Reshaping an antibody Fv against early nodulin-like protein 16

The target is Arabidopsis thaliana early nodulin-like protein 16: KRWTVGDNKFWNPNINYTIWAQDKHFYLDDWLYFVYERNQYNVIEVNETNYISCNPNNPIANWSRGAGRDLVHLNVTRHYYLISGNGGGCYGGMKLAVLVEKPPPPPAAAPNKN

The starting Fv, numbered sequentially along its heavy (H:) and light (L:) chains, is: VH: QVQLQESGPGLVKPSETLSLTCTVSGFSVSDYGMHWVRQAPGKGLEWLGVILIGGQTFYNTPFTSRLTISVDTSKNQFSLKLSSVTAADTAVYYCARNVAGYADHWGQGTLVTVSS VL: EIVLTQSPDFQSVTPKEKVTITCRASQSVTNSLHWYQQKPDQSPKLLIKHATTLLSGIPSRFSGSGSGTDFTLTINSLEAEDAATYYCQQSRKPPFTFGQGTKLEIK

In silico complex, binder last:
Amino acid sequence: KRWTVGDNKFWNPNINYTIWAQDKHFYLDDWLYFVYERNQYNVIEVNETNYISCNPNNPIANWSRGAGRDLVHLNVTRHYYLISGNGGGCYGGMKLAVLVEKPPPPPAAAPNKN
Amino acid sequence: QVQLQESGPGLVKPSETLSLTCTVSGFSVSDYGMHWVRQAPGKGLEWLGVILIGGQTFYNTPFTSRLTISVDTSKNQFSLKLSSVTAADTAVYYCARNVAGYADHWGQGTLVTVSS
Amino acid sequence: EIVLTQSPDFQSVTPKEKVTITCRASQSVTNSLHWYQQKPDQSPKLLIKHATTLLSGIPSRFSGSGSGTDFTLTINSLEAEDAATYYCQQSRKPPFTFGQGTKLEIK
Repeated sequence: KRWTVGDNKFWNPNINYTIWAQDKHFYLDDWLYFVYERNQYNVIEVNETNYISCNPNNPIANWSRGAGRDLVHLNVTRHYYLISGNGGGCYGGMKLAVLVEKPPPPPAAAPNKN
Repeated sequence: QVQLQESGPGLVKPSETLSLTCTVSGFSVSDYGMHWVRQAPGKGLEWLGVILIGGQTFYNTPFTSRLTISVDTSKNQFSLKLSSVTAADTAVYYCARNVAGYADHWGQGTLVTVSS
Repeated sequence: EIVLTQSPDFQSVTPKEKVTITCRASQSVTNSLHWYQQKPDQSPKLLIKHATTLLSGIPSRFSGSGSGTDFTLTINSLEAEDAATYYCQQSRKPPFTFGQGTKLEIK
């Protein structure tokens, strides 16, 4: 599944991404889609300490590819912490924490081999 | 419309605590942080600190022991307290709405004079 | 702490001339550099955010350029109303320091 982060508000300051995320379940191989002004902000993955402090140094990954439309692949069952490390965006609330879970097993009523 | 208004005593005695409020309208304090910035007469802008969404604060290094910035969501207000003031703290004090570390709206400022 | 150094400190300028103000950061601030105008007896006003983005309602004679450590504010054809002090400010990391200011006066 592909999630557009922030829905129609996209990746901008002064949007509560904790509220955006709280009614969602993120599973392995889901994607986060970030849309933003490429010259102002970016998308980097950081550890929890740097997520809290908005410290963009030594990121786990830089997901920005230059067009202001970036996809983050959720390929490990763990917390992902994503911020804008540019433009001061994290200090304006451009930060997102998600926990990636294993997908639920398929229903037991499956007839033969899936 | 976004409006910010600083208020507080214009005169504070040395060694006492300077206390200001920033009353806002046109937005919720739960959606924006707030900078406090001061300007001594005839001098430049000095960044004092910021309170972010969620209540986290950052203070400029010279003020870390004396400065407290807070928010009261029920009153839609931000507050500044600066303890142990001296004449060097005489300045115009501004609150300014945080967006992404920059400030898009500023209050009109309030002069605080520290004098015996 | 990131120190911002503006140049010049002061400039006396004739209307219609081009004015250039620089801001140099002690370490990279990427695009997290902003410009404010403060007219006499007024509050500062945000002109440019993220080095180059002009705020709505700001005249197009104002422009910003640069990234990293070297930034420029340009006023292409100075108007009398542009007499003010101009400040750069960084938001790369706290403390969100200001430059010392550049005062423009009209001859």

Every structure, gain, loss and tie described here is computed, not measured.

The first trial swaps H:Ala100 to Gly in CDR-H3, where the alanine rests on the target's Gly88 (target residues carry no prefix). What this produces is weaker predicted binding. Glycine only grazes Gly88 and its neighbours, suggesting that the methyl group fills useful space. The starting Fv remains the parent sequence, the best design so far.

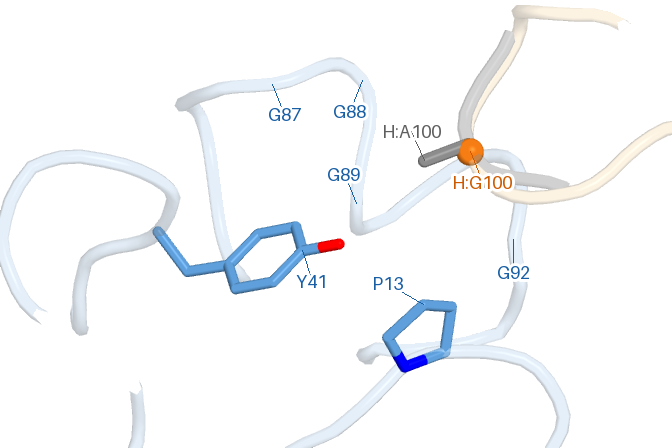
H:Ala100 to Gly near Gly88 and Gly92, with the old side chain gray, the new orange and target residues blue. Only one of the repeated predictions is pictured each time, with dashes for its possible hydrogen bonds; the text follows the consensus of the predictions, so the two can differ.

Trial 2 combines L:Asn31 to Ser, L:His50 to Asn and L:Ser91 to Met. L:Asn31 hydrogen-bonds to the backbone of Asn39, Gln40 and Gly87; L:His50 contacts Gln40, Tyr41 and Gly87; L:Ser91 hardly reaches the target. Set against the parent sequence, the variant is a weaker predicted binder. None of the replacements makes firm contact, probably in part because L:Ser31 and L:Asn50 are too short.

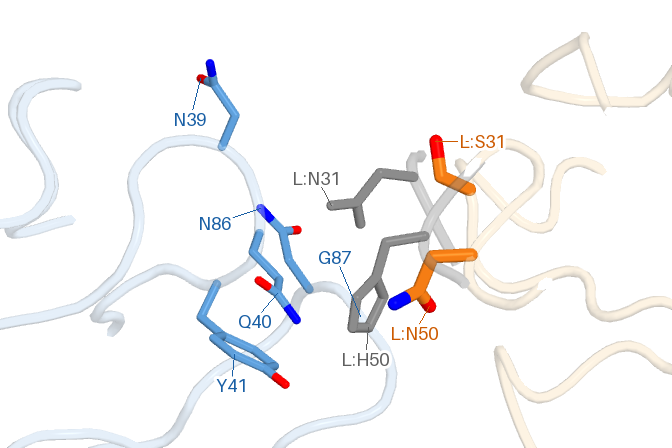
L:His50 to Asn and L:Asn31 to Ser beside Asn39, Gln40 and Gly87.

Trial 3 alters CDR-H1 by H:Tyr32 to Asn, removing a ring that lies against Asn14. The modelled grip tightens slightly, and this becomes the parent sequence. Asparagine keeps that contact and adds a hydrogen bond, while H:Ser30 and H:Ile53 reach Asn16. Pairing two amides may suit this polar patch.

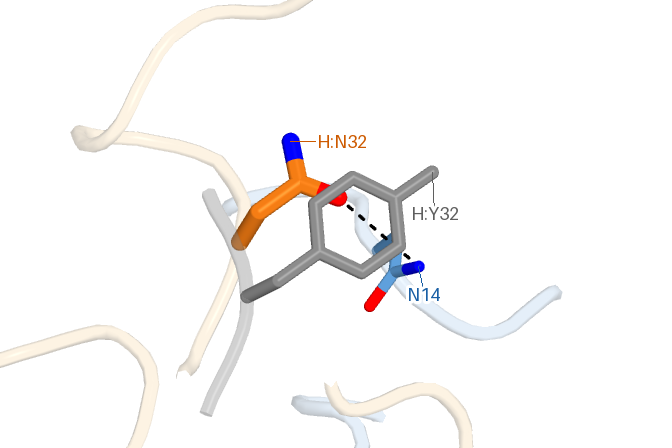
H:Tyr32 to Asn beside Asn14.

Trial 4 pairs H:Ala100 to Gly with L:Pro94 to Val, at positions touching Gly88 and Tyr91 respectively. The result is weaker predicted binding. Valine keeps the Tyr91 contact and adds a backbone hydrogen bond, but this apparently cannot offset losing the methyl group and H:Asn32's hold on Asn14.

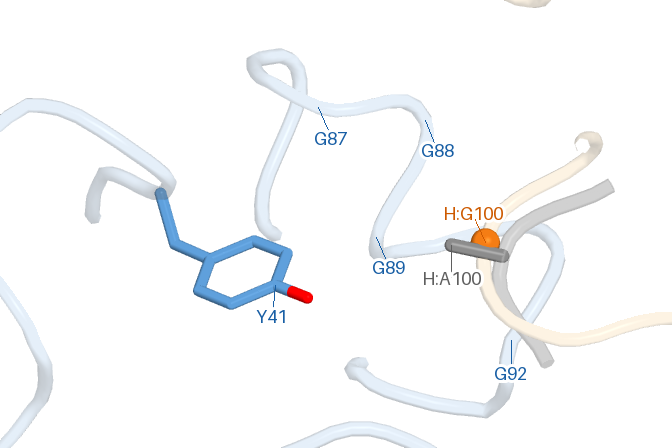
H:Ala100 to Gly near Tyr41, Gly88 and Gly92.

Trial 5 swaps H:Asn98 to His and L:Pro94 to Leu. The asparagine hydrogen-bonds to Asn14 and the Tyr91 backbone; the proline leans on Tyr91. This variant is predicted to bind far more weakly than the parent sequence. Both replacements meet Tyr91, but H:Phe58 loses it, so larger side chains may crowd the site.

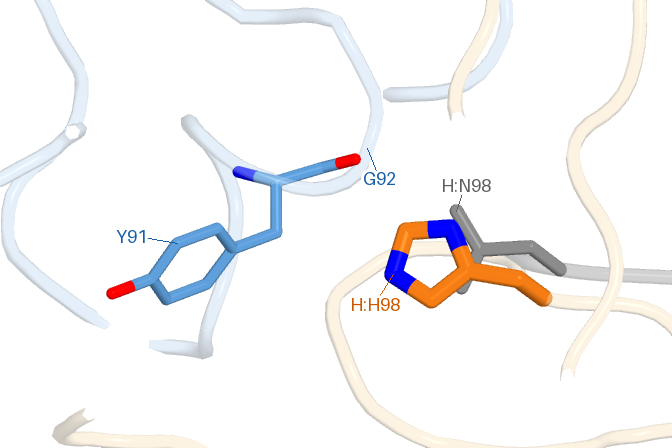
H:Asn98 to His beside Tyr91 and Gly92.

Trial 6 introduces H:Val99 to Ser, L:His50 to Arg and L:Arg92 to Phe. The valine touches Pro13, the histidine bonds to Gln40 and Gly87, and L:Arg92 only skims Pro56, Gly85 and Tyr91. The computed grip stays about the same, and the parent sequence is retained. H:Ser99 bonds to Asn14, L:Arg50 bonds to Gln40 and Tyr41, and L:Phe92 meets Pro56. These gains may balance lost contacts, including valine's with Pro13.

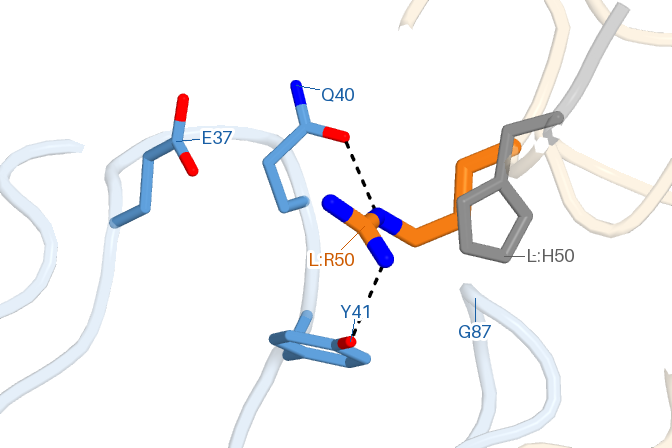
L:His50 to Arg among Glu37, Gln40, Tyr41 and Gly87.

Trial 7 tests H:Val99 to Thr alone, at the Pro13 contact. What it produces is weaker predicted binding. Threonine still touches Pro13 and adds a hydrogen bond to Asn14, but H:Asn32 and H:Ile53 lose their packing there. A new hydrogen bond need not repay the cost of stripping water from a hydroxyl.

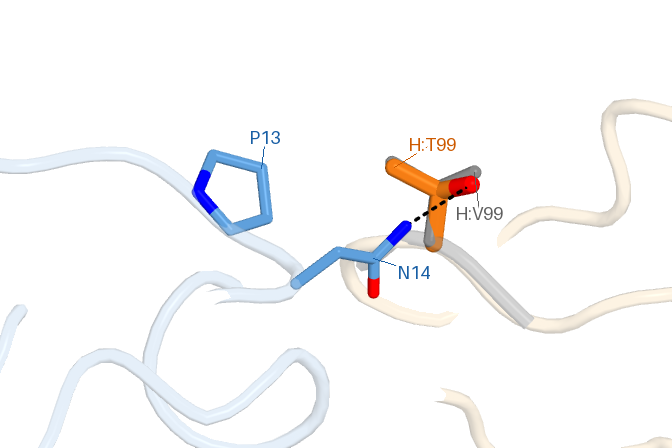
H:Val99 to Thr beside Pro13 and Asn14.

Trial 8 swaps L:Ser91 to Asp and L:Lys93 to Leu in CDR-L3. Both old residues brush Tyr91, and the serine also grazes Gly88. The variant is a stronger predicted binder and becomes the parent sequence. Aspartate's contacts remain slight, whereas leucine settles against Asn55, and L:Thr30 gains a hydrogen bond to Asn86. The new packing is a plausible cause, though the swaps are not separated here.

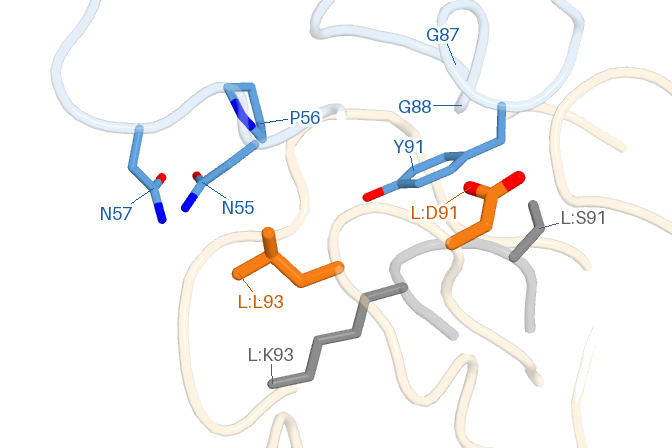
L:Lys93 to Leu and L:Ser91 to Asp near Asn55, Gly88 and Tyr91.

Trial 9 alters the binder by H:Asp31 to Asn, H:Ala100 to Gly and L:Pro94 to Val. The aspartate grazes Asn14, the alanine now rests on Pro13, and the proline meets Tyr91. The modelled grip is essentially unchanged, so the swaps are dropped. Hydrogen bonds from the L:Val94 backbone to Tyr91 and from H:Asn32 to Asn14 may compensate for the missing methyl.

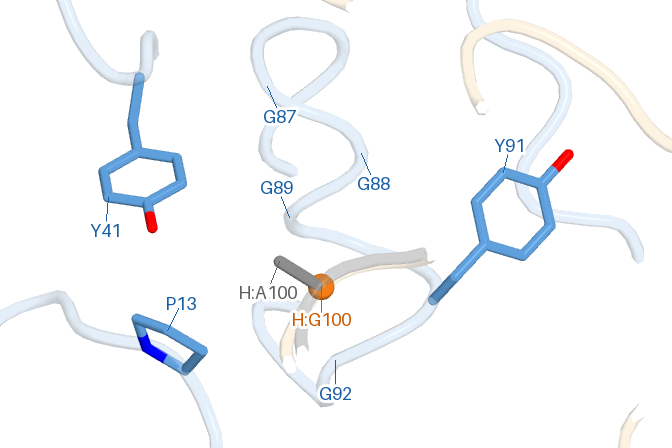
H:Ala100 to Gly near Pro13, Gly88 and Tyr91.

Trial 10 combines H:Phe58 to Tyr, H:Ala100 to Gly and L:Leu93 to Ser. The phenylalanine lies against Ser53 and Tyr91, the alanine against Pro13 and the leucine against Asn55. Together the swaps produce far weaker predicted binding. Of those packing contacts only the one with Tyr91 survives, a loss that seemingly outweighs glycine's new backbone bond to Gly92.

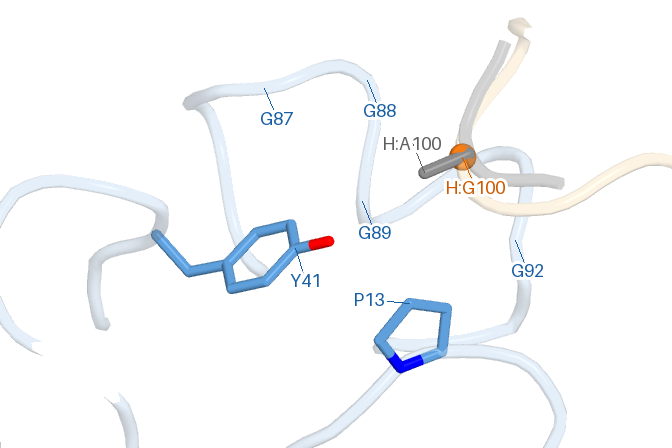
H:Ala100 to Gly near Pro13, Tyr41 and Gly92.

Trial 11 swaps H:Asn98 to Val, L:Asn31 to Phe and L:Arg92 to Ala. All three old residues hydrogen-bond to target backbone: the first at Tyr91, the second at Asn39, Gln40 and Gly87, the third at Gly85. Against the parent sequence, this is a far weaker predicted binder. L:Phe31 rests on Asn39, but nonpolar side chains cannot make those bonds, which likely explains the drop.

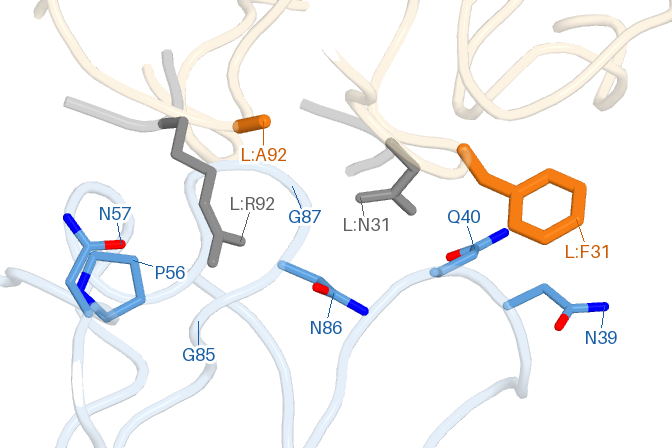
L:Arg92 to Ala and L:Asn31 to Phe near Asn39, Pro56 and Gly85.

Trial 12 introduces H:Leu52 to Met, H:Ile53 to Phe and H:Val99 to Ile. The old residues respectively touch Tyr91, graze Asn14 and meet Pro13. The computed grip tightens slightly, and all three swaps are carried forward. Methionine keeps Tyr91, phenylalanine spreads over Ile15, Asn16 and Gly93, and isoleucine keeps Pro13 while its backbone bonds to Asn14. Broader coverage may help, but no swap can be singled out.

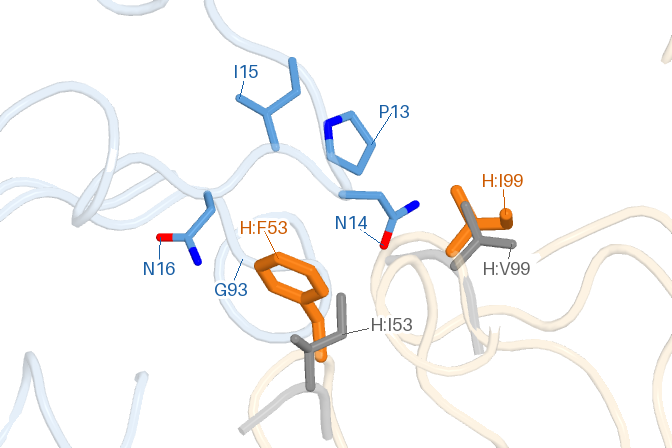
H:Ile53 to Phe and H:Val99 to Ile beside Pro13, Asn14, Ile15 and Asn16.

Trial 13 reverts H:Ile99 to Val and L:Leu93 to Lys. The isoleucine contacts Pro13 and Asn14, and the leucine Asn55. What the pair produces is weaker predicted binding. Valine retains Pro13 without the Asn14 bond, and lysine leaves Asn55; either loss could be responsible.

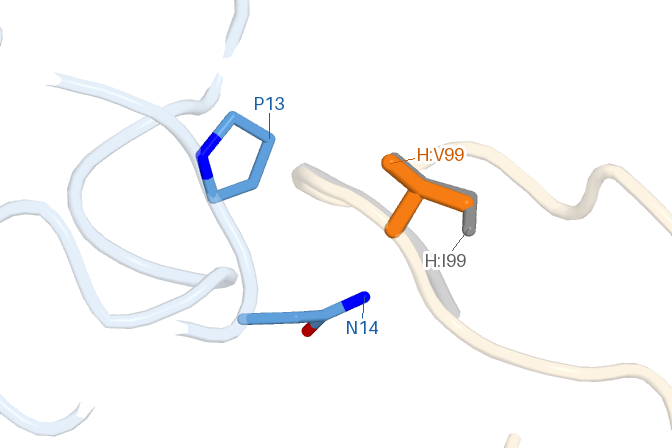
H:Ile99 to Val beside Pro13 and Asn14.

Trial 14 swaps L:Asn31 to Glu, where CDR-L1 bonds to the backbone of Asn39, Gln40 and Gly87. The variant is a weaker predicted binder than the parent sequence. Glutamate merely brushes Asn39 and Asn86, probably because it is longer and its carboxylate cannot donate hydrogen bonds.

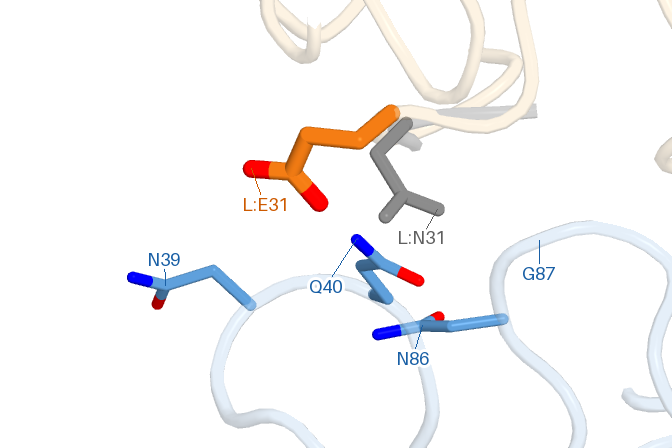
L:Asn31 to Glu among Asn39, Gln40, Asn86 and Gly87.

Trial 15 alters the Asn55 contact by L:Leu93 to Gln. The modelled grip loosens. Glutamine only skims Asn57 and Tyr91, and CDR-H3 also loses contacts. As with serine and lysine, a polar side chain appears unable to replace leucine's packing.

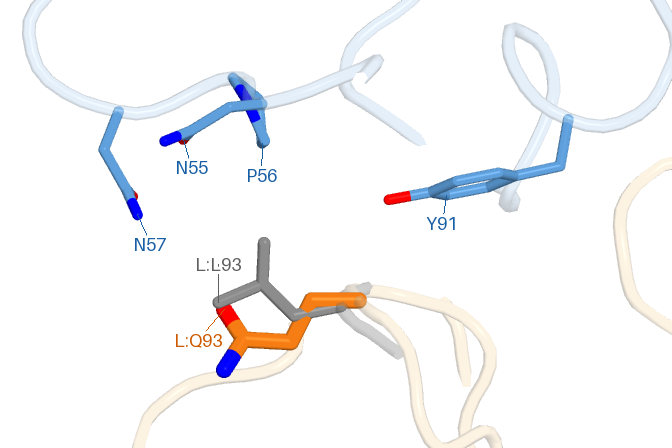
L:Leu93 to Gln near Asn55, Pro56, Asn57 and Tyr91.

The best design overall comes from trial 12: VH: QVQLQESGPGLVKPSETLSLTCTVSGFSVSDNGMHWVRQAPGKGLEWLGVIMFGGQTFYNTPFTSRLTISVDTSKNQFSLKLSSVTAADTAVYYCARNIAGYADHWGQGTLVTVSS VL: EIVLTQSPDFQSVTPKEKVTITCRASQSVTNSLHWYQQKPDQSPKLLIKHATTLLSGIPSRFSGSGSGTDFTLTINSLEAEDAATYYCQQDRLPPFTFGQGTKLEIK

It carries H:Tyr32 to Asn, H:Leu52 to Met, H:Ile53 to Phe, H:Val99 to Ile, L:Ser91 to Asp and L:Lys93 to Leu. It is predicted to bind far better than the starting Fv, with a confidently modelled interface.

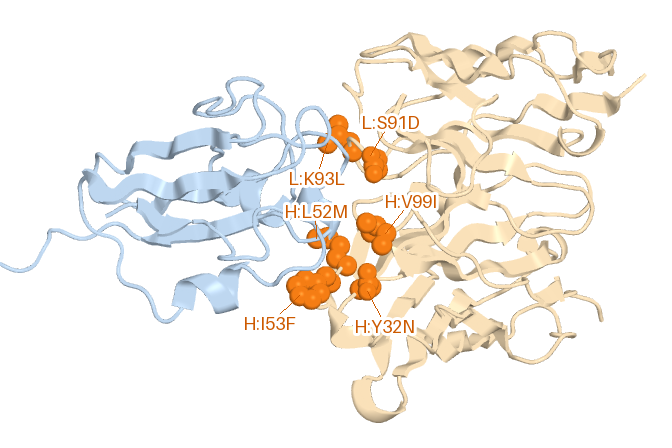
The final complex, with the target pale blue, the binder pale orange and changed side chains as orange spheres.

For this target, the predictions favor polar side chains that hydrogen-bond to exposed backbone: L:Asn31, L:Ser32 and L:His50 around Gln40, Gly87 and Gly88, L:Arg92 at Gly85, and H:Asn98 at Tyr91. Arginine at L:50 and phenylalanine at L:92 are tolerated in one combination. The predictions also favor nonpolar packing, with H:Met52, H:Phe58, L:Pro94 and L:Phe96 surrounding Tyr91, H:Phe53 over Ile15 and Asn16, H:Ile99 and H:Ala100 on Pro13, and L:Leu93 on Asn55.

They argue against replacing L:Asn31, putting threonine at H:99 or making L:93 polar. Glycine at H:100 is at best neutral, in combination. Replacing H:Asn98 also looks risky, although that evidence comes only from combined swaps.